# Reshaping a Minibinder for the Acetyltransferase YdaF

Target, ribosomal N-acetyltransferase YdaF from Planococcaceae (possibly one domain of it): MPWVGFTKKVSDSIEFIEGTLKQFDDNNGFQAGIWYRGELAGVIGLHGINWANKSTSIGYWLGEGFRGKGLMTTACKAIIDYCFNELGLKRIEIRTATENHKSQAIPERLGFQKEGCTRSSEFLYDRYVDHYVFGLIKEDYNRLA

Starting binder, a 71-residue minibinder: SHYLRVILLVWGKGQPEPVFIDFVYELKSDEPEQVRRDIAKAKEELKRVLRERVPNLTEEEVNRIADIVIR

Computed backbone of the complex, before any changes:
């Protein structure tokens, strides 16, 4: 996904805030700003929620100057805790381009399973990219707690 | 009624973990002048929540966050 692990401008974050108001009304996920010592470092959120299946997917990006501090791993953990404990979900997915090794490290560190690869699943800029699908289910989350 | 919602993950100085804030403020009126007053109140309330929930933020950091997310 093109927005996973890439840098965004502050003006994009203002549009993001407006989008979260719509998601609140639809009860179809949310986007959270990542604020590091007064600076907007990135965004993390849910790409909608399948309430029939109790599943969601997490997307995220972090500005280049904020990488290497553990912010995204820790932010992901907070969102995962919320998804399982407050929203009562069964399954969380993270999808990331097969070439984006930094974004892949996050679900790997957090105990997700790499469940497969979806070929040519996204047109990104000028070419199609493949995605790994990482999954975490509630039973695995409970074992890791 | 309309709602203003801001979701934040906030690190203050020296924190290993962020504070998760799901801030919701009800706008009770459609009147433009009252809406402006309610937005100003929402901003002050967010500052209060930030000070309480994230005590390691400086006052400048609190103001910067609130001023950017609530305009």
């Amino acid at each position: 996904m093109p927005w996973v692990g890439f840098t965004k401008k502050v003006s994009d974050s203002i549009e993001f805030i407006e989008g979260t108001l719509k998601q609140f009304d639809d009860n179809n996920g949310f986007q959270a700003g990542i604020w590091y010592r007064g600076e907007l470092a990135g965004v993390i959120g849910l790409h909608g929620i399948n309430w029939a299946n109790k599943s969601t997917s997490i997307g995220y990006w972090l500005g280049e100057g904020f990488r290497g501090k553990g912010l995204m791993t820790t932010a992901c953990k907070a969102i995962i805790d919320y998804c399982f404990n407050e929203l009562g979900l069964k399954r969380i997915e993270i999808r990331t381009a097969t070439e984006n090794h930094k974004s892949q490290a996050i679900p790997e560190r957090l105990g997700f399973q790499k469940e497969g690869c979806t070929r040519s699943s996204e047109f990104l800029y000028d070419r199609y990219v493949d995605h790994y699908v990482f999954g975490l289910i509630k039973e695995d989350y409970n074992r890791l707690a | 009624s309309h709602y203003l919602r801001v979701i934040l993950l906030v690190w203050g100085k020296g924190q290993p973990e962020p504070v998760f804030i799901d801030f919701v403020y009800e706008l009770k009126s459609d009147e433009p002048e009252q809406v402006r007053r309610d937005i100003a109140k929402a901003k002050e309330e967010l500052k209060r929540v930030l000070r309480e929930r994230v005590p390691n933020l400086t006052e400048e950091e609190v103001n910067r966050i609130a001023d950017i997310v609530i305009r």

The structures here are models, and every verdict on binding comes from computed interface scores, not from experiments.

The target's site has three parts. An exposed strand runs from Phe30 to Tyr36, with Glu39 and Ile44 on strands nearby. A short loop holds Arg37 and Gly38. Helix residues Leu71, Thr74, Ala75, Ala78, Ile79 and Tyr82 complete the surface, which is mostly greasy, with charge at Arg37 and Glu39.

The binder lays its first strand along the target's strand. Binder residues Ile7, Leu9 and Trp11 form backbone hydrogen bonds with target residues Gly33, Trp35 and Arg37. The binder's second helix covers Trp35 and the Arg37–Gly38 loop. The starting design is the first parent, and a variant replaces it only if its predicted binding is better.

## R5A and E61R

I only have budget for variants that improve binding. Does R5A together with E61R qualify?

It doesn't; predicted binding drops far below the parent's. In the parent, Arg5 on the binder's first strand lies against the target's Phe24, and Glu61 on its second helix touches target residues Arg37 and Gly38. The model finds no reliable placement for the variant, so its contacts cannot be read. Ala5 may simply be too short to cover Phe24, but the mutations were not separated.

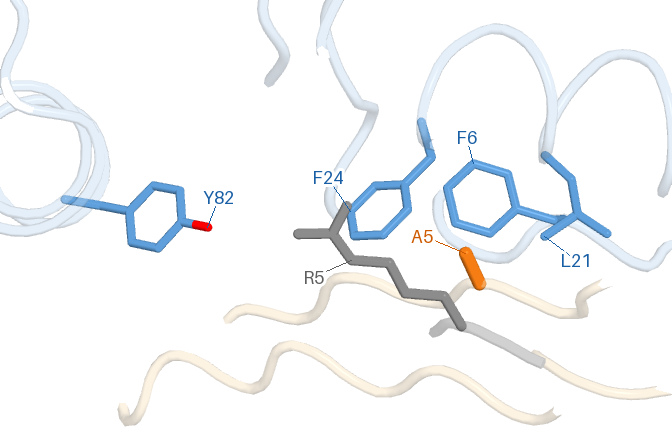
R5A near the target's Phe6, Leu21, Phe24 and Tyr82, with the old side chain gray, the new one orange and the target's residues blue. Only one of the repeated predictions is pictured each time, with dashes for its possible hydrogen bonds; only those that persist from model to model count as bonds in the text.

## E61P and V69E

Is E61P combined with V69E, both on the binder's second helix, tolerated without loss of affinity?

Yes, tolerated, with predicted affinity about unchanged. Pro61 keeps the contact with the target's Gly38 but loses Arg37. Glu69 still lies against the target's Trp35, as Val69 does, and adds a hydrogen bond to it. The binder shifts, and its Tyr3 and Arg5 leave Phe24 while Leu8 leaves Trp35. The new hydrogen bond may offset some of those losses.

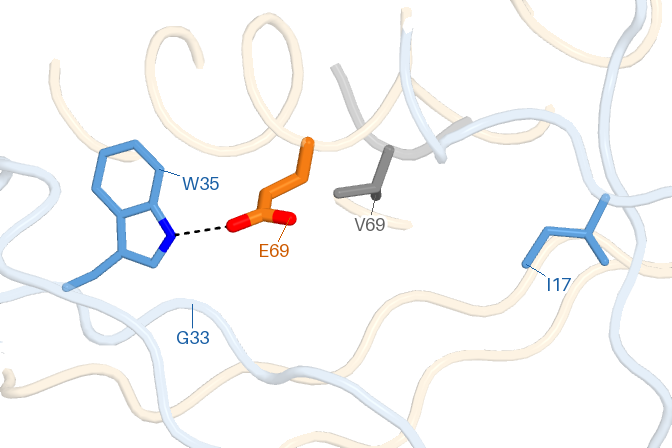
V69E near the target's Ile17, Gly33 and Trp35.

## F20Y and R71F

Would one anticipate the F20Y and R71F variant to bind the target less well than the parent?

Yes, much weaker binding is predicted. Phe20, on the binder's second strand, sits against the target's Ile79 and Tyr82, while Arg71, at the chain's end, only grazes Ile14. No dependable placement emerges for the variant. Tyr20 may suffer from bringing a polar hydroxyl to a greasy patch, though Phe71 could equally be at fault.

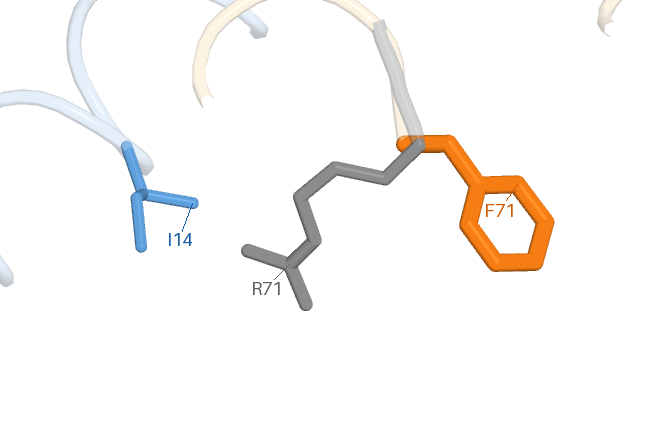
R71F near the target's Ile14, with the variant laid onto the parent's pose.

## R5F and R64H

If you have time, could you check for me whether R5F plus R64H gives the target a stronger partner than the parent?

No, a far weaker one is predicted. Phe5 on the first strand still covers the target's Phe24. On the second helix, Arg64 has a side-chain hydrogen bond to the backbone of Gly38 and a salt bridge with Glu39; His64 loses both and makes only slight contact with Trp35 and Gly38. The binder also shifts, freeing its Tyr3 from Phe24 and its Lys13 from Arg37. Losing Arg64's polar contacts is a likely part of the cost.

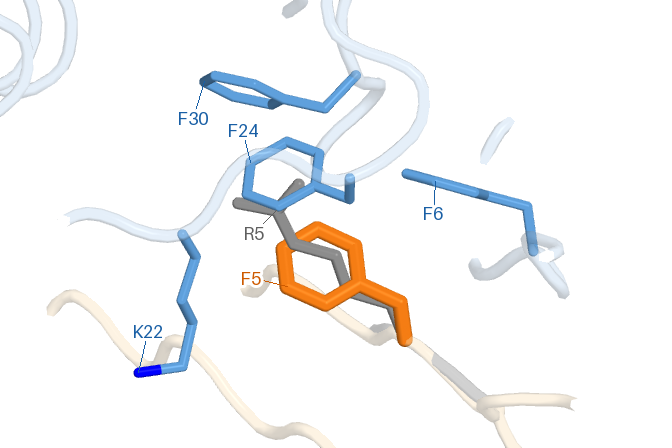
R5F near the target's Phe6, Lys22, Phe24 and Phe30, with the old binder laid onto the new pose.

## Y3Q and E17D

I only have budget for variants that improve binding. Does Y3Q with E17D qualify?

It doesn't; predicted binding is about flat. Tyr3, early in the first strand, covers the target's Phe24, whereas Gln3 merely brushes Asp25. In the loop after that strand, Glu17 rests on the target's Thr74, and the shorter Asp17 hardly reaches it. The binder's Trp11 and Pro18 also lose Thr74. That so much contact goes at so little cost suggests these edge contacts contribute little.

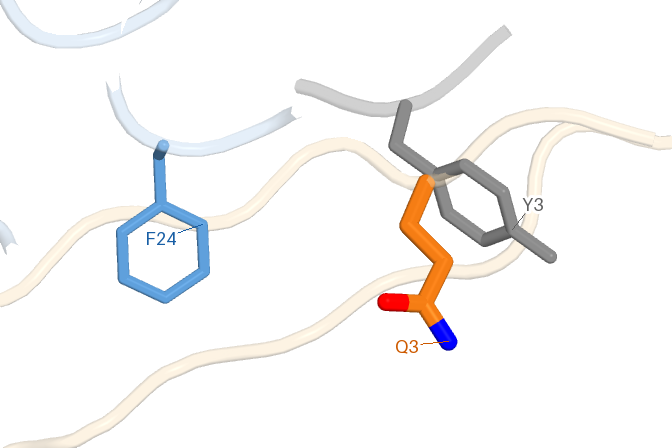
Y3Q near the target's Phe24.

## L9I and E61D

Is L9I alongside E61D tolerated without loss of affinity?

No, some affinity is predicted to be lost. Ile9, mid-strand, keeps Leu9's backbone hydrogen bonds with target residues Gly33 and Trp35 and its packing against Ala75 and Ile79, and even adds Ala32. Asp61 keeps Arg37 and Gly38, and the binder's Leu57 gains Arg37. The losses lie elsewhere: the binder's Trp11 leaves Ala75, Phe20 leaves Ile79, and Arg64 gives up its salt bridge with Glu39. Those may explain the decline, but which mutation causes them is unclear.

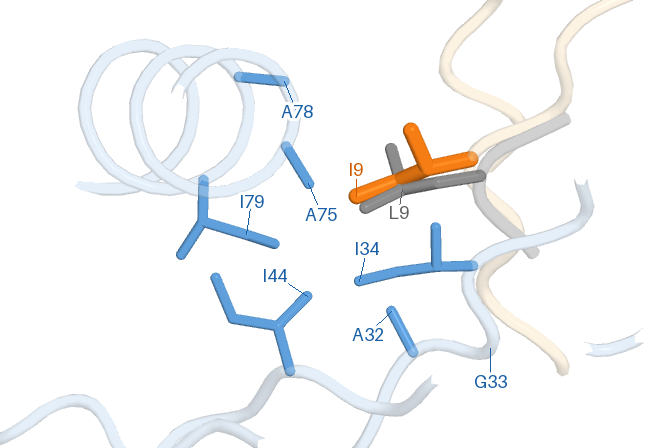
L9I near the target's Ala32, Gly33, Ile34, Ile44, Ala75, Ala78 and Ile79.

## V10F and R71W

Would one anticipate the V10F and R71W variant to bind the target less well than the parent?

Yes, much weaker binding is predicted. Val10, on the first strand, sits against the target's Trp35, and Arg71 lightly meets Ile14. The variant has no trustworthy modelled placement, so no new contacts can be described. Phe10 is much larger than valine and may not fit beside Trp35, but Trp71 arrives with it.

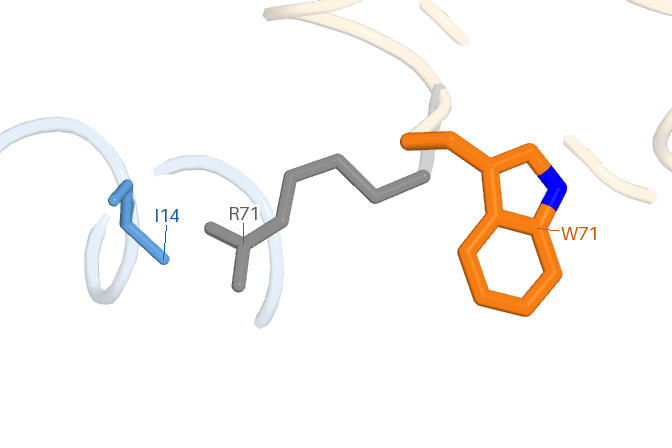
R71W near the target's Ile14, with the variant laid onto the parent's pose.

## K13E and V69I

If you have time, could you check for me whether K13E joined with V69I gives the target a stronger partner than the parent?

Yes, a stronger partner is predicted, and both mutations pass into the new parent. Lys13, in the loop after the first strand, places its positive charge by the target's Arg37; Glu13 stays there and forms a salt bridge. On the second helix, Ile69 keeps Val69's contact with Trp35 and adds Phe16. The binder shifts, and its Arg64 loses the salt bridge with Glu39. Swapping like charges for opposite ones probably helps, though the slightly larger Ile69 may share the credit.

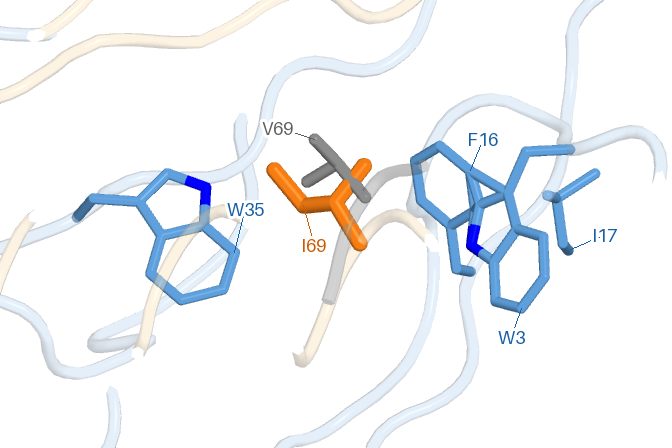
V69I near the target's Trp3, Phe16, Ile17 and Trp35.

## V10M and P18T

I only have budget for variants that improve binding. Does V10M with P18T qualify?

It doesn't; predicted binding falls far below the new parent's. Val10 rests on the target's Trp35 from the first strand, and Pro18 on Thr74 from the loop. The variant cannot be placed with any confidence. Met10, like phenylalanine before it, is larger than valine, so size may matter here, but Thr18 is not ruled out.

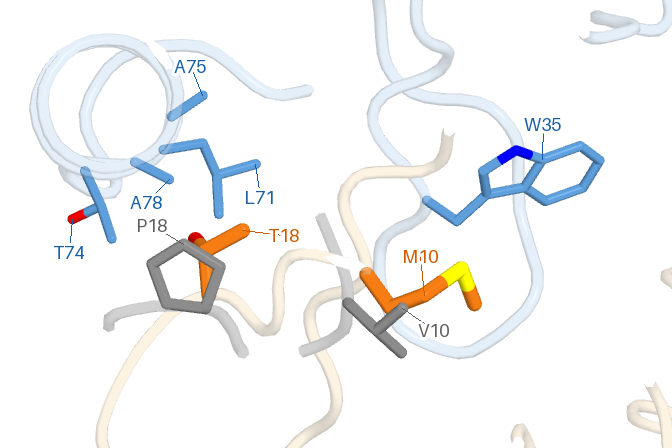
P18T and V10M near the target's Trp35, Leu71, Thr74, Ala75 and Ala78.

## R5H and L9K

Is R5H paired with L9K tolerated without loss of affinity?

No, a large loss of affinity is predicted. Both residues are on the first strand: Arg5 covers the target's Phe24, and Leu9 packs its side chain against Ala75 and Ile79. No credible placement is found for the variant. Lys9 would carry a charge into greasy surroundings, a plausible cause, with His5 as a possible contributor.

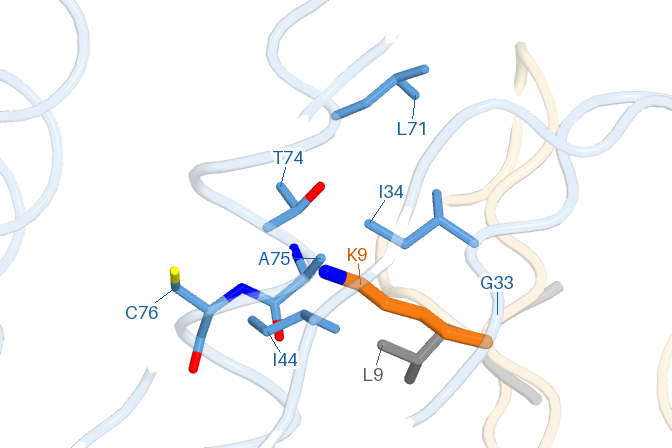
L9K near the target's Gly33, Ile34, Ile44, Leu71, Thr74, Ala75 and Cys76, with the variant laid onto the parent's pose.

## L4R and W11Y

Would one anticipate the L4R and W11Y variant to bind the target less well than the parent?

No; better binding is predicted, and both first-strand mutations join K13E and V69I in the parent. Leu4 has only a fleeting contact with the target's Trp3, and Arg4 has no lasting one. Tyr11 keeps Trp11's backbone hydrogen bonds with Trp35 and Arg37 and its packing on Ile34, Tyr36 and Leu71. It gives up packing on Thr74 and Ala75, but its side chain now hydrogen-bonds to Thr74 and to the backbone of Leu71 and Ala75. The binder shifts, and its Leu57 reaches Arg37. Tyrosine's polar hydroxyl, which tryptophan lacks, probably helps.

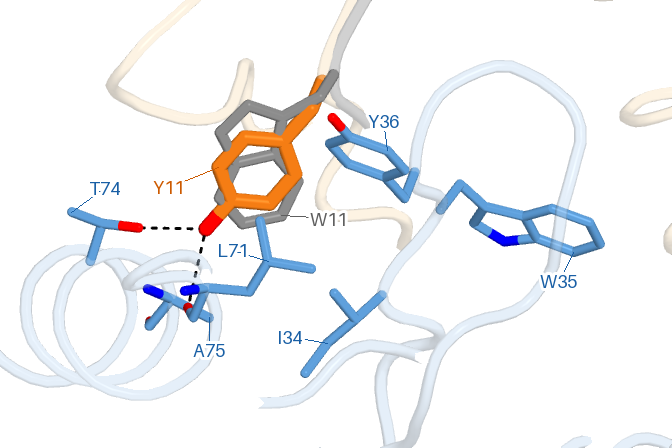
W11Y near the target's Ile34, Trp35, Tyr36, Leu71, Thr74 and Ala75.

## L8F and F20L

If you have time, could you check for me whether L8F plus F20L gives the target a stronger partner than the parent?

No, a roughly equivalent one is predicted. Phe8 on the first strand still covers the target's Trp35, and Leu20 on the second strand still meets Tyr82. Nearby, the binder's Ile7 gains Tyr82 but loses Ala32 and its backbone hydrogen bond with Gly33. Both swaps stay greasy, which may be why the balance holds.

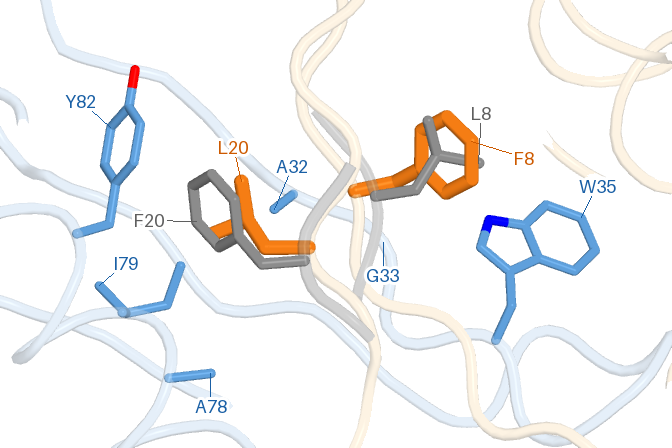
F20L and L8F near the target's Ala32, Gly33, Trp35, Ala78, Ile79 and Tyr82.

## L9K and Y11F

I only have budget for variants that improve binding. Does L9K with Y11F qualify?

It doesn't; predicted binding falls far below the parent's. In the current parent, Leu9 packs against the target's Ile34, Ala75 and Ile79, while Tyr11 makes the side-chain hydrogen bonds just described. The variant has no reliable placement. Lys9 again sets a charge among greasy residues, and Phe11 lacks the hydroxyl those hydrogen bonds need; either could be responsible.

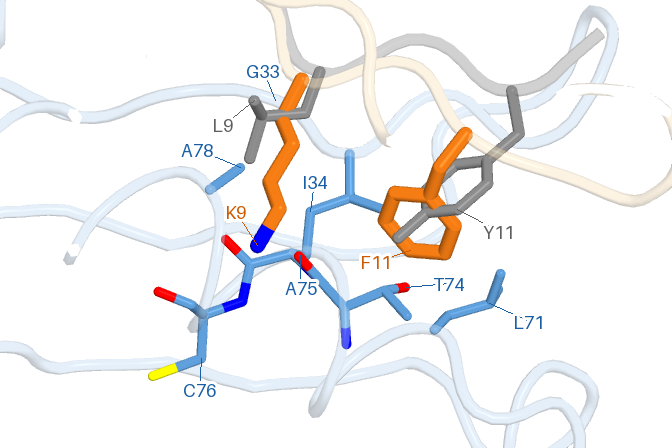
Y11F and L9K near the target's Gly33, Ile34, Leu71, Thr74, Ala75, Cys76 and Ala78, with the variant laid onto the parent's pose.

## I7M and Y11Q

Is I7M together with Y11Q tolerated without loss of affinity?

No, affinity is predicted to fall. Met7 keeps all of Ile7's contacts: the target's Phe30 and Ala32, and the backbone hydrogen bond with Gly33. Gln11 keeps only the backbone hydrogen bonds with Trp35 and Arg37, losing the side-chain ones and the packing on Ile34, Tyr36 and Leu71. The binder's Phe20 gains Phe30 and Ile79, evidently not enough. The contacts point to the loss of the aromatic ring at position 11, without proving it.

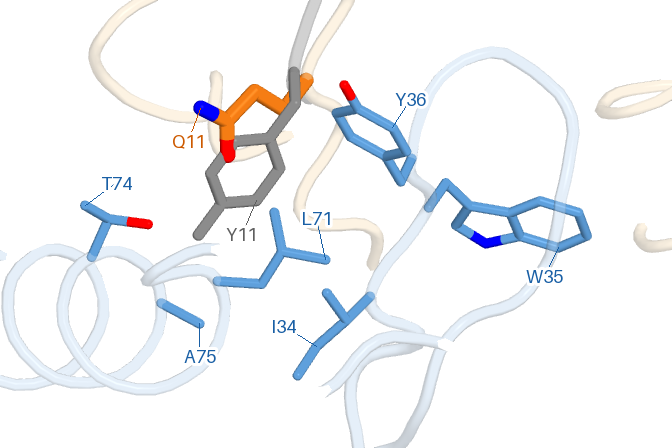
Y11Q near the target's Ile34, Trp35, Tyr36, Leu71, Thr74 and Ala75.

## L9Y and I65L

Would one anticipate the L9Y and I65L variant to bind the target less well than the parent?

Yes, much weaker binding is predicted. Tyr9 keeps the backbone hydrogen bonds with the target's Gly33 and Trp35, but its side chain trades Ile34 and Ala75 for Ala32, Ile44 and Ala78, staying on Ile79. Leu65, on the second helix, still covers Trp35 and Gly38. The contact lists alone do not account for so large a drop; tyrosine's extra bulk is one possibility.

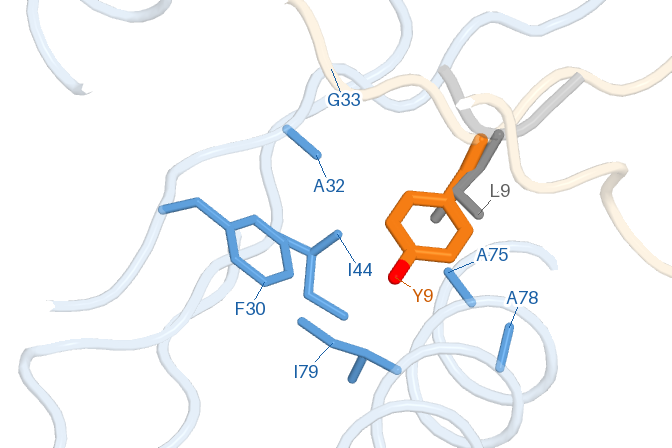
L9Y near the target's Phe30, Ala32, Gly33, Ile44, Ala75, Ala78 and Ile79.

## I68L and R71K

If you have time, could you check for me whether I68L with R71K gives the target a stronger partner than the parent?

No, an about equivalent one is predicted. Leu68, on the second helix, covers the target's Trp35 just as Ile68 does. At the chain's end, neither Arg71 nor Lys71 holds a steady contact. Both swaps preserve the side chain's character, greasy or positive, which fits the flat result.

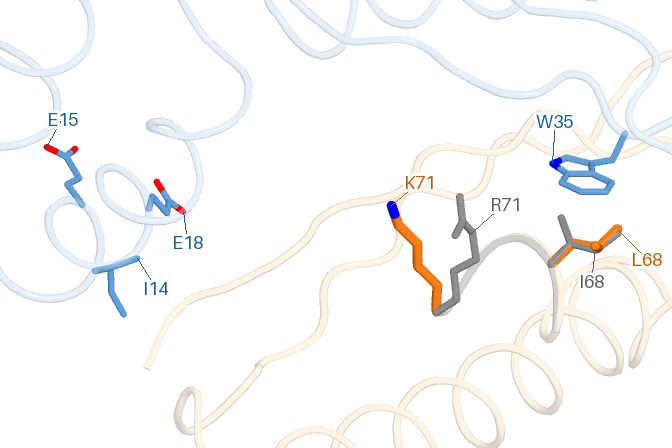
I68L and R71K near the target's Ile14, Glu15, Glu18 and Trp35.

## E61R and I68E

I only have budget for variants that improve binding. Does E61R with I68E qualify?

It doesn't; predicted binding is about flat. In this parent, Glu61 has a salt bridge with the target's Arg37. Arg61 instead brings a like charge close to it, while still touching Arg37 and Gly38. Glu68 stays against Trp35. The binder's Tyr11 loses its backbone hydrogen bond with Arg37, and Glu13 and Leu57 lose their packing there, while Phe20 gains Ile79. The contacts would suggest a loss, so they do not explain this result.

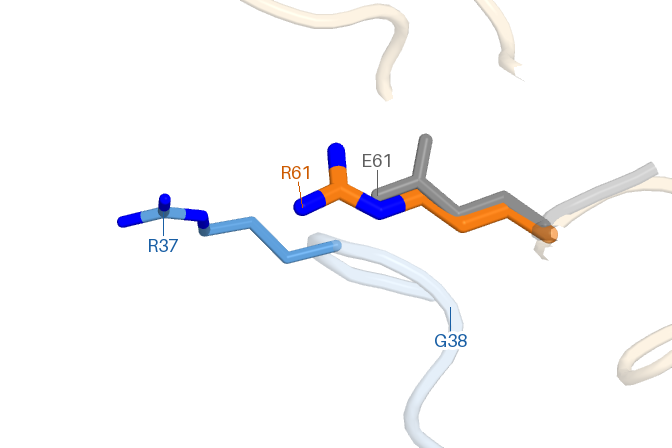
E61R near the target's Arg37 and Gly38.

## The best design

The best design is the parent carrying L4R, W11Y, K13E and V69I, predicted to bind far better than the starting design.

Final binder: SHYRRVILLVYGEGQPEPVFIDFVYELKSDEPEQVRRDIAKAKEELKRVLRERVPNLTEEEVNRIADIIIR

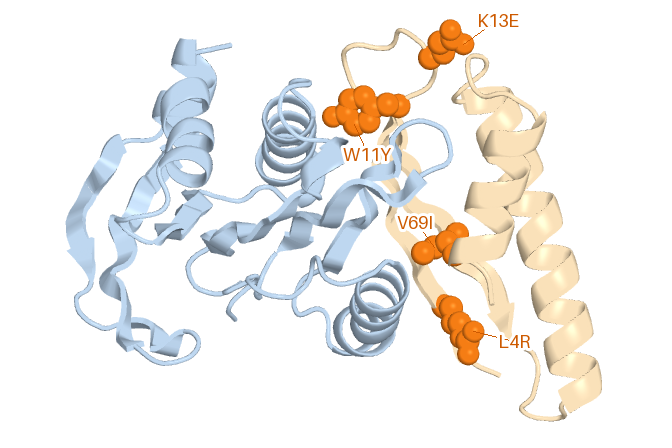
The whole final complex, with the target pale blue, the binder pale orange, and the side chains that differ from the start shown as orange spheres.

## What this target wants from a binder

The predictions favor a first strand that pairs with the target's Gly33, Trp35 and Arg37 through its backbone. Position 9 wants leucine against Ile34, Ala75 and Ile79: isoleucine, lysine and tyrosine all appear in weaker variants, always with a second mutation. Position 10 favors compact valine beside Trp35. Position 11 favors tyrosine, which combines greasy packing with side-chain hydrogen bonds. Arginine looks worth keeping at position 5, though none of its replacements was tested alone.

Near the target's Arg37, a negative side chain at position 13 is favored. Position 61 is more forgiving, since proline and arginine each appear in a variant that holds level. Arg64 is worth keeping for its hydrogen bond to Gly38's backbone. Trp35 wants greasy cover from the second helix, with isoleucine at 69 in the best design, yet glutamate at 68 or 69 also appears without predicted loss. Position 20 accepts leucine, while tyrosine there is doubtful.

What to avoid, then, is charge at position 9, bulk at position 10, and the loss of the aromatic ring or its hydroxyl at position 11. Each caution rests on paired mutations and computed scores, so it is a lead to test and not a rule.